Refining a nanobody against a Faecalibaculum rodentium glycosylhydrolase

The target is a family 20 glycosylhydrolase from Faecalibaculum rodentium, possibly one domain of it: MDKLFAAISLFVASLLFPQTPIRTQHRSVLLDCGRKYYTRDWILDLLEEMEDCHANELVLHFSDDMGLRLESKTYPWLAGSDNAWSLDPSVPDPDPGKVLTQEDILVIGRAASDRGIELIPSFDSPGHMRYILERYREQTGQDIAMSFAPSCLDITNARGVRFVRSLMEEYGRLFGPDRQPAV

The starting binder is a nanobody of 124 residues: EVQLVESGGGLVQPGGSLRLSCAASGRTVSTNATGWYRQAPGKGRELVAGIFPKGGPTGYADSVKGRFTISRDNAKNTLYLQMNSLRPEDTAVYYCAFADPDGYSLLESDFAYWGQGTLVTVSS

A model of the two together, with the target as the first chain:
Amino acid sequence: MDKLFAAISLFVASLLFPQTPIRTQHRSVLLDCGRKYYTRDWILDLLEEMEDCHANELVLHFSDDMGLRLESKTYPWLAGSDNAWSLDPSVPDPDPGKVLTQEDILVIGRAASDRGIELIPSFDSPGHMRYILERYREQTGQDIAMSFAPSCLDITNARGVRFVRSLMEEYGRLFGPDRQPAV
Amino acid sequence: EVQLVESGGGLVQPGGSLRLSCAASGRTVSTNATGWYRQAPGKGRELVAGIFPKGGPTGYADSVKGRFTISRDNAKNTLYLQMNSLRPEDTAVYYCAFADPDGYSLLESDFAYWGQGTLVTVSS
Repeated sequence: MDKLFAAISLFVASLLFPQTPIRTQHRSVLLDCGRKYYTRDWILDLLEEMEDCHANELVLHFSDDMGLRLESKTYPWLAGSDNAWSLDPSVPDPDPGKVLTQEDILVIGRAASDRGIELIPSFDSPGHMRYILERYREQTGQDIAMSFAPSCLDITNARGVRFVRSLMEEYGRLFGPDRQPAV
Repeated sequence: EVQLVESGGGLVQPGGSLRLSCAASGRTVSTNATGWYRQAPGKGRELVAGIFPKGGPTGYADSVKGRFTISRDNAKNTLYLQMNSLRPEDTAVYYCAFADPDGYSLLESDFAYWGQGTLVTVSS
């Protein structure tokens, strides 16, 4: 009797103990931040909705041909231009110059971590970089795009490759395990 | 020959203000990225603020945003740092810096010309 109850109790206790879920499936939401500015608070609300429906990865796509929506401290002239590029330049950007700050990312990252959601940055390279390449040319007077493909980084241009690498290193520190502002 | 001379440092009480100046010769303040770095005792040198030539975009360290303002006077060939609401943690040697012509970032490695520094002490 006691051994049978002990065996049943051990089995039932094993089945009834909450187990840390093993994440075996990627359920991702991609947010296209390059084309539209989303506020920090809007993204915090999205994280609540993602938790409720068991989505576990948020991909923040910060760049495309139309803009860059993440602050760069290394290149402060790069993001947040009032002259953000648009596929239809006759349609004003409703939030010109708006970017997520690196502090916004630290807040979002904490909220994501508290909900078991992985925060994944996404950037286009070497293609779909028209905004970034035009900002570089405007600021420096130098053209790092391919001569016949203005949306594409010329990967043979050492200056352009160093620029993009440096920018990705800044953002890598922000999204890395210790999340630190650049510089 | 490029020479950078900082001035305007001193002792100030918390909440006070100072304006640092950087007089430049051999190069104009409007042609390259220029900026201010600081080094507190026992710490590495860190960016405070930078200003760029085209349109004058600026960058600030988060610890000084809203309190410090970088500016330049092209006629006097002088870079300024207006420091308001000073705190004890702002105590440091402040350096003026000019980038190489190819320097388009606020990374320290892009700055080739450095002043000797001016000491700012914030203490009650």

Residues are numbered sequentially along each chain, not by an antibody scheme. All structures and binding changes here are computed, not measured.

The site combines the target's loop residues E71, K73, T74 and Y75 with P76, W77, R135, Q139, T140 and R159 in helices. From the binder's CDR2, F52 rests against P76 and W77, and P57 against W77. From CDR3, D102 pairs with R159, while Y104 through L107 run along the target's T74 to W77. The framework's D62 and K65 form salt bridges with K73 and E71, respectively. This design is the current lead until a variant beats it.

Which word fits the predicted binding of Y104F, stronger or weaker? Stronger. Like the tyrosine, the binder's F104 lies against the target's T140 and makes a backbone hydrogen bond to W77. Losing the hydroxyl may suit a spot where it has no evident partner, though the contacts do not establish this. Nearby, D102 stops nestling against the target's R159 but keeps the salt bridge. Y104F joins the current lead.

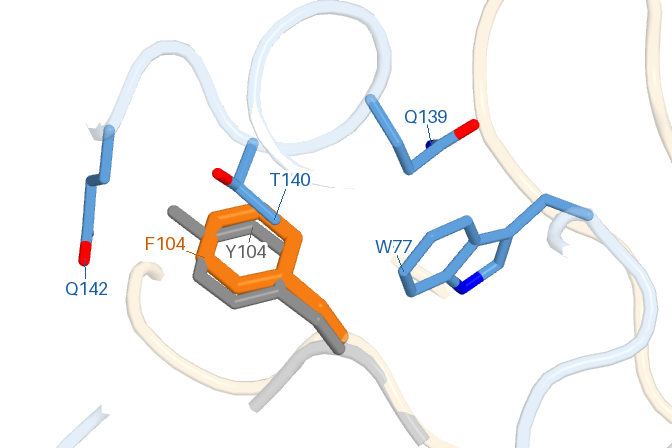
Y104F beside the target's W77, Q139, T140 and Q142, with the old side chain gray, the new one orange and target residues blue. In every panel, a dashed line is a polar contact in that particular model; the text counts only contacts that most of the models share.

Is F52N predicted to strengthen or weaken binding? To weaken it, greatly. The binder's F52 covers the target's P76 and W77, and with asparagine the model finds no convincing way to dock. A small polar amide is probably a poor substitute for an aromatic face against those rings. F52 stays.

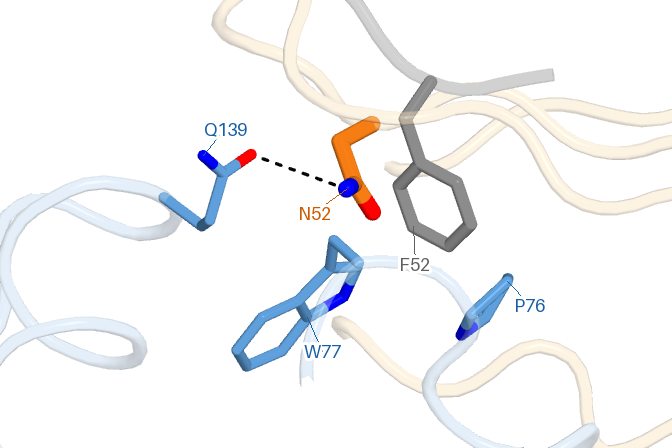
F52N with the target's P76, W77 and Q139.

Keep or toss D102F? Toss, as predicted binding is far worse. The binder's D102 offers a negative charge to the target's R159, and the phenylalanine variant cannot be placed reliably. The lost salt bridge may matter, but so may the arrival of a bulky ring in CDR3.

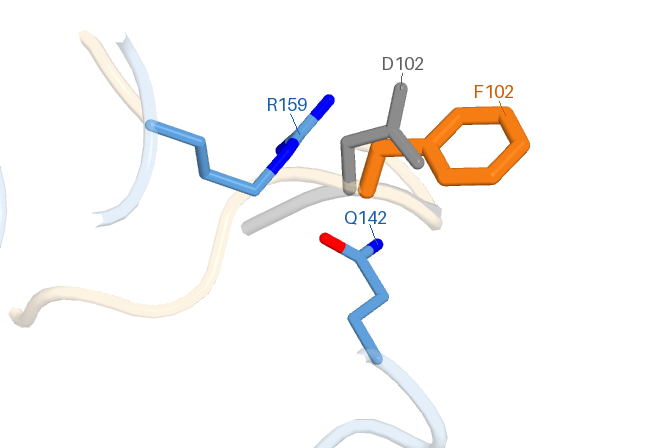
D102F, laid onto the earlier design's pose, with the target's Q142 and R159.

Is P57Y expected to enhance affinity, reduce it or leave it alone? To enhance it. The binder's proline touches the target's W77, and tyrosine keeps that contact while reaching R135 with a hydrogen bond. Either the larger ring or the new bond could account for the gain. P57Y is carried forward.

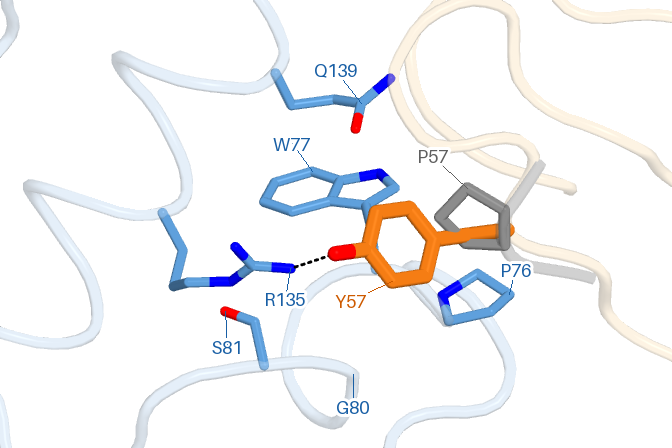
P57Y with the target's P76, W77, G80, S81, R135 and Q139.

Is a design with both F104D and S105N predicted to bind worse? Yes, far worse. The binder's D104 keeps the backbone bond to the target's W77 and gains a hydrogen bond to Y136 and a salt bridge with R159, but gives up the contact with T140. N105 touches T74 as well as the serine's partner, Y75. Elsewhere, Y57 settles against R135 and D102 gains a backbone bond to R159. The new polar contacts may not repay the loss of a ring and the cost of stripping water from a charge, although neither mutation is tested alone. Both are dropped.

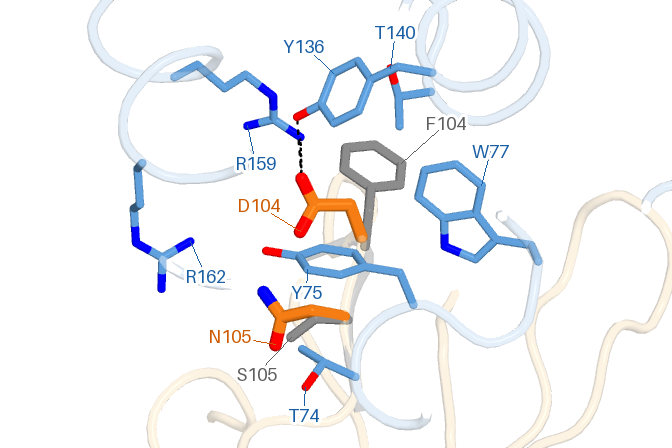
F104D and S105N with the target's T74, Y75, W77, Y136, T140, R159 and R162.

What about Y57R with T58I, stronger or weaker? Much weaker, in the prediction. The binder's R57 still meets the target's W77 but loses the hydrogen bond to R135, and it brings a positive charge near that arginine. Position 58 only grazes P76, as threonine or isoleucine. Replacing the ring with a charge is a plausible cause, but the pair cannot be separated, and the current lead stands.

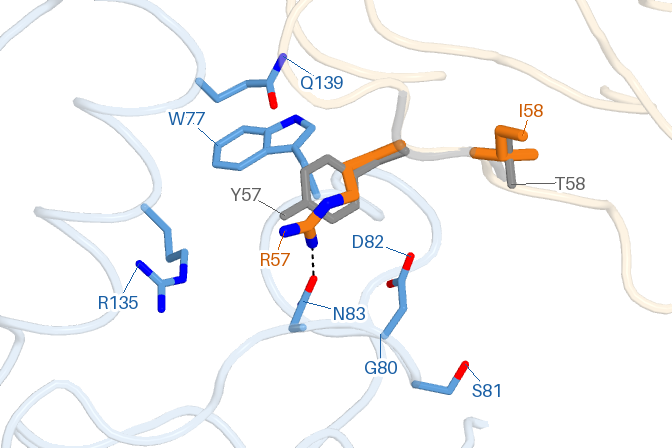
Y57R and T58I with the target's W77, G80, S81, D82, N83, R135 and Q139.

Does G59K strengthen or weaken modelled binding? It weakens it sharply. The binder's G59 just brushes the target's P76, and lysine leaves the complex without a dependable pose. Glycine has no side chain, so there may simply be no room for one.

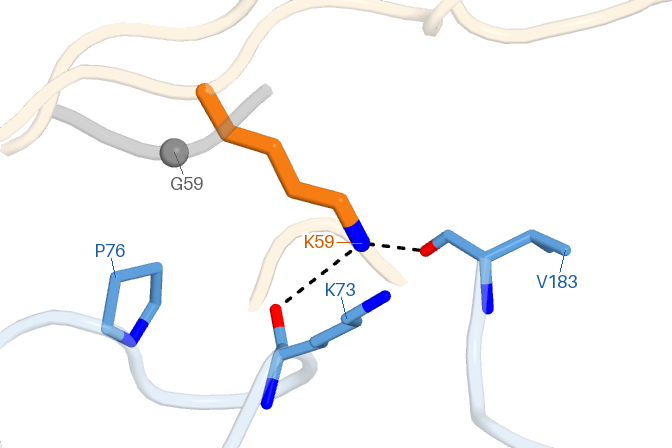
G59K with the target's K73, P76 and V183.

Is the uncharged G59L one to keep or toss? Toss, since predicted binding falls a long way. Again, the faint contact with the target's P76 gives way to an uncertain placement. Charge cannot explain both results, which points to crowding or to a backbone shape that needs glycine. The binder keeps G59.

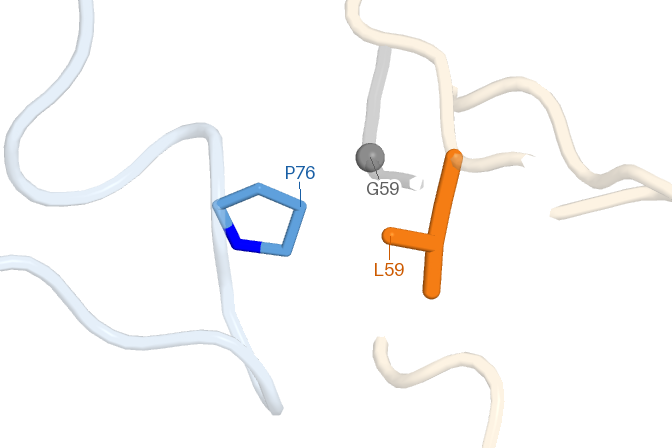
G59L with the target's P76.

How would you classify the predicted effect of L106F on affinity? Strongly reducing. Both leucine and phenylalanine at the binder's position 106 sit against the target's P76 and make a backbone-to-backbone hydrogen bond with T74. The contacts do not explain the loss, though the broader, stiffer ring may fit less well. L106 remains.

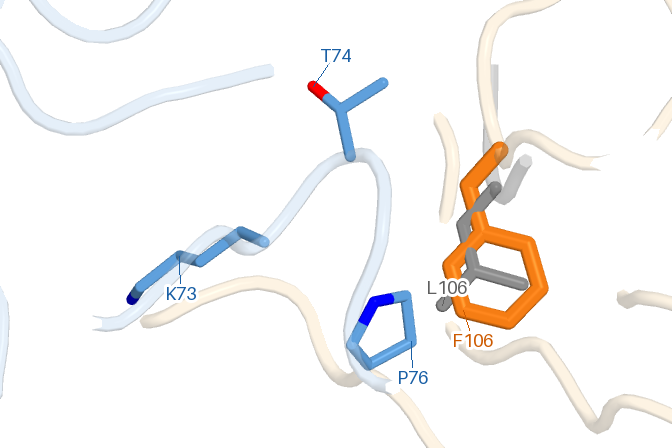
L106F with the target's K73, T74 and P76.

Should we expect Y57F to bind worse? No, predicted binding is about equal. The binder's F57 stays against the target's W77 but has no hydroxyl to offer R135. That hydrogen bond therefore seems dispensable, and the earlier gain over proline probably comes from the ring. With nothing gained, the current lead keeps Y57.

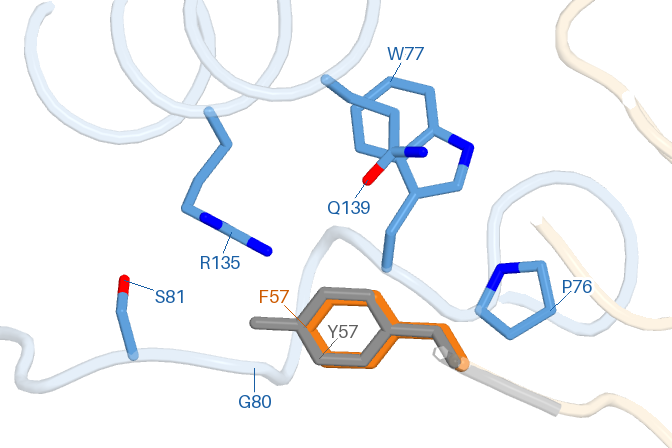
Y57F with the target's P76, W77, G80, S81, R135 and Q139.

Stronger or weaker for P53F together with T58K? Stronger, by prediction. The binder's P53 lightly touches the target's Q139, whereas F53 has no lasting target contact. K58, like the threonine, only skims P76. These contacts do not account for the gain. A change in CDR2 shape is possible, since in this design K54 lies against Q139 and makes a backbone hydrogen bond to it, while Y57 also reaches G80. Neither mutation can take the credit alone, and both enter the current lead.

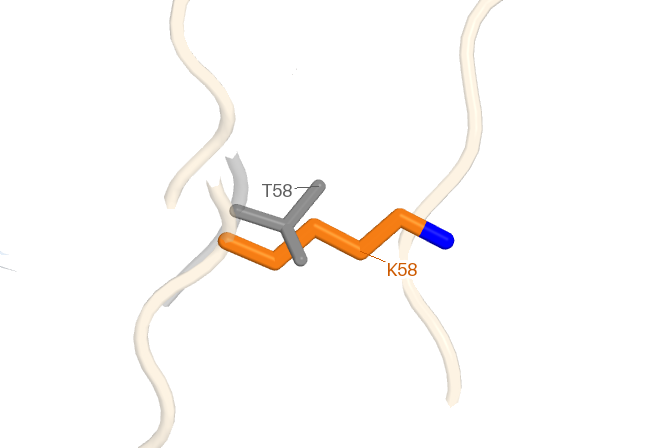
T58K, with no target residue close enough to be drawn.

With CDR2 altered in this way, is F52N predicted to strengthen or weaken binding? To weaken it, again by a wide margin. Without the binder's ring over the target's P76 and W77, no trustworthy pose emerges. The aromatic residues now at 53 and 57 apparently cannot stand in for F52, which is retained.

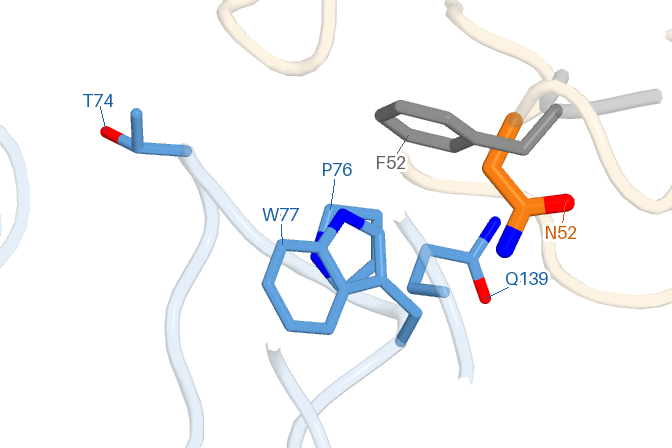
F52N, laid onto the earlier design's pose, with the target's T74, P76, W77 and Q139.

Would you keep or toss L106S? Toss, because modelled binding is much poorer. Serine could in principle make leucine's backbone bond to the target's T74, but it offers little nonpolar surface to P76, and the variant finds no clear docking position. Taken with L106F, this suggests that both size and shape matter at the binder's position 106.

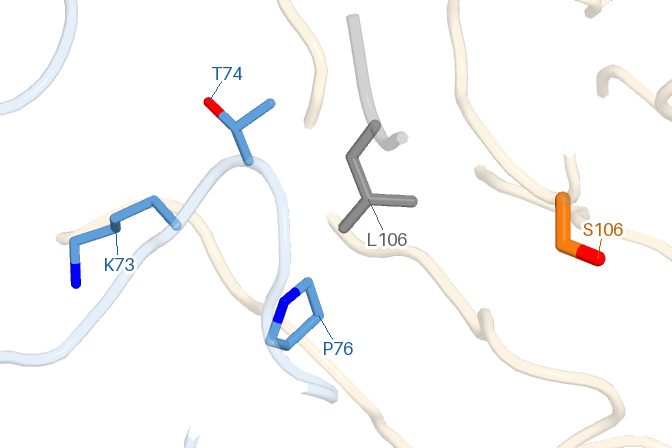
L106S, laid onto the earlier design's pose, with the target's K73, T74 and P76.

Is D102T with L106A predicted to be affinity-enhancing, reducing or neutral? Reducing, and severely so. In the current lead, the binder's D102 is only just in reach of the target's R159, while L106 still engages T74 and P76. The double variant has no credible pose. Shortening the leucine is a likely cause, in line with the serine result, but D102T may contribute. Neither is kept.

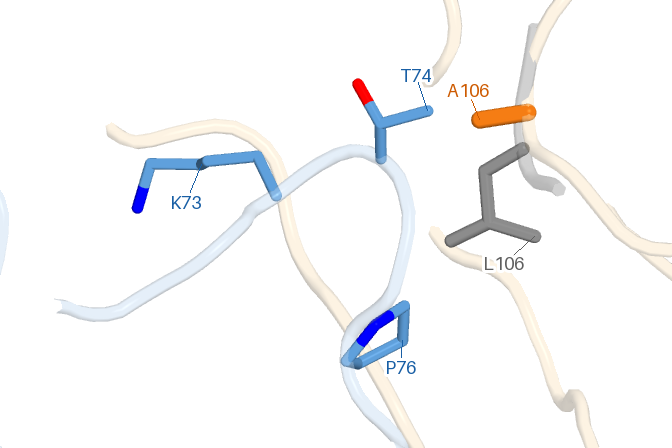
L106A, laid onto the earlier design's pose, with the target's K73, T74 and P76.

Do Y57P and F104Y, which restore the starting residues, make predicted binding worse? Yes, much worse. The binder's P57 touches the target's P76 and W77 but lacks tyrosine's contacts with G80 and R135. Y104 has the same partners as phenylalanine, W77 and T140, while K54 loses its backbone bond to Q139. The result agrees with the earlier separate gains at these positions, without telling us which reversal costs more. The current lead is unchanged.

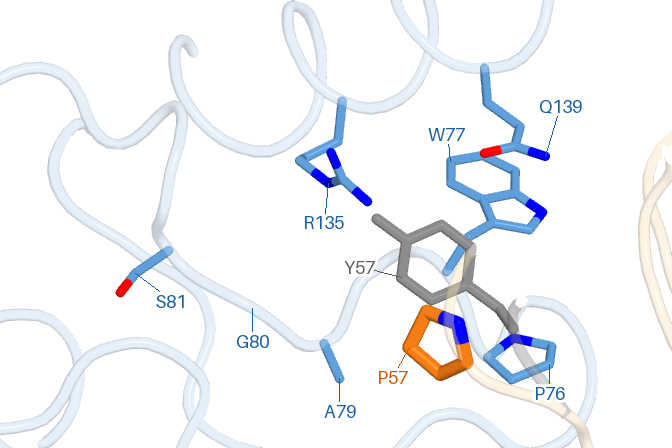
Y57P with the target's P76, W77, A79, G80, S81, R135 and Q139.

The best design overall carries P53F, P57Y, T58K and Y104F. It is predicted to bind far better than the start, with moderate confidence in the modelled interface. Its sequence is: EVQLVESGGGLVQPGGSLRLSCAASGRTVSTNATGWYRQAPGKGRELVAGIFFKGGYKGYADSVKGRFTISRDNAKNTLYLQMNSLRPEDTAVYYCAFADPDGFSLLESDFAYWGQGTLVTVSS

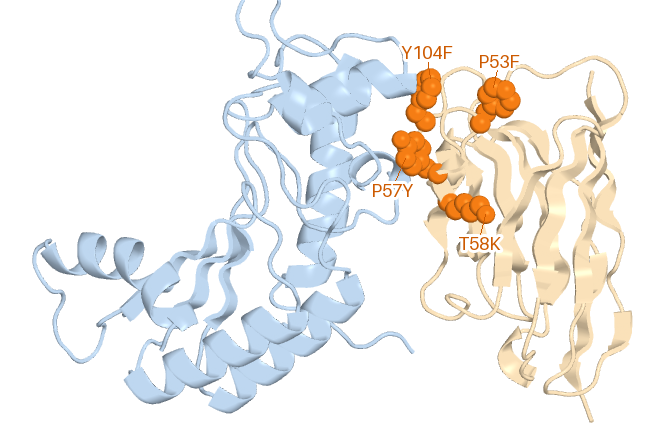
The final complex, with the target pale blue, the binder pale orange and side chains that differ from the start as orange spheres.

So what does this target want? The predictions favor nonpolar cover for its T74 to W77 stretch and for T140. On the binder, that means phenylalanine at 52, an aromatic ring at 57 with or without a hydroxyl, phenylalanine over tyrosine at 104, and leucine at 106, with backbone hydrogen bonds from 104 and 106 securing CDR3. They also favor glycine at 59, and F53 with K58 as a pair. The binder's K54, D62, K65 and L107 contribute contacts but are never varied.

The predictions count against small polar residues at 52 or 106, phenylalanine at 102 or 106, and bulky side chains at 59. Charges at 57 and 104 also fare badly, though each is tried only alongside another mutation. On this modelled surface, extra polar contacts seem worth less than nonpolar side chains that fit.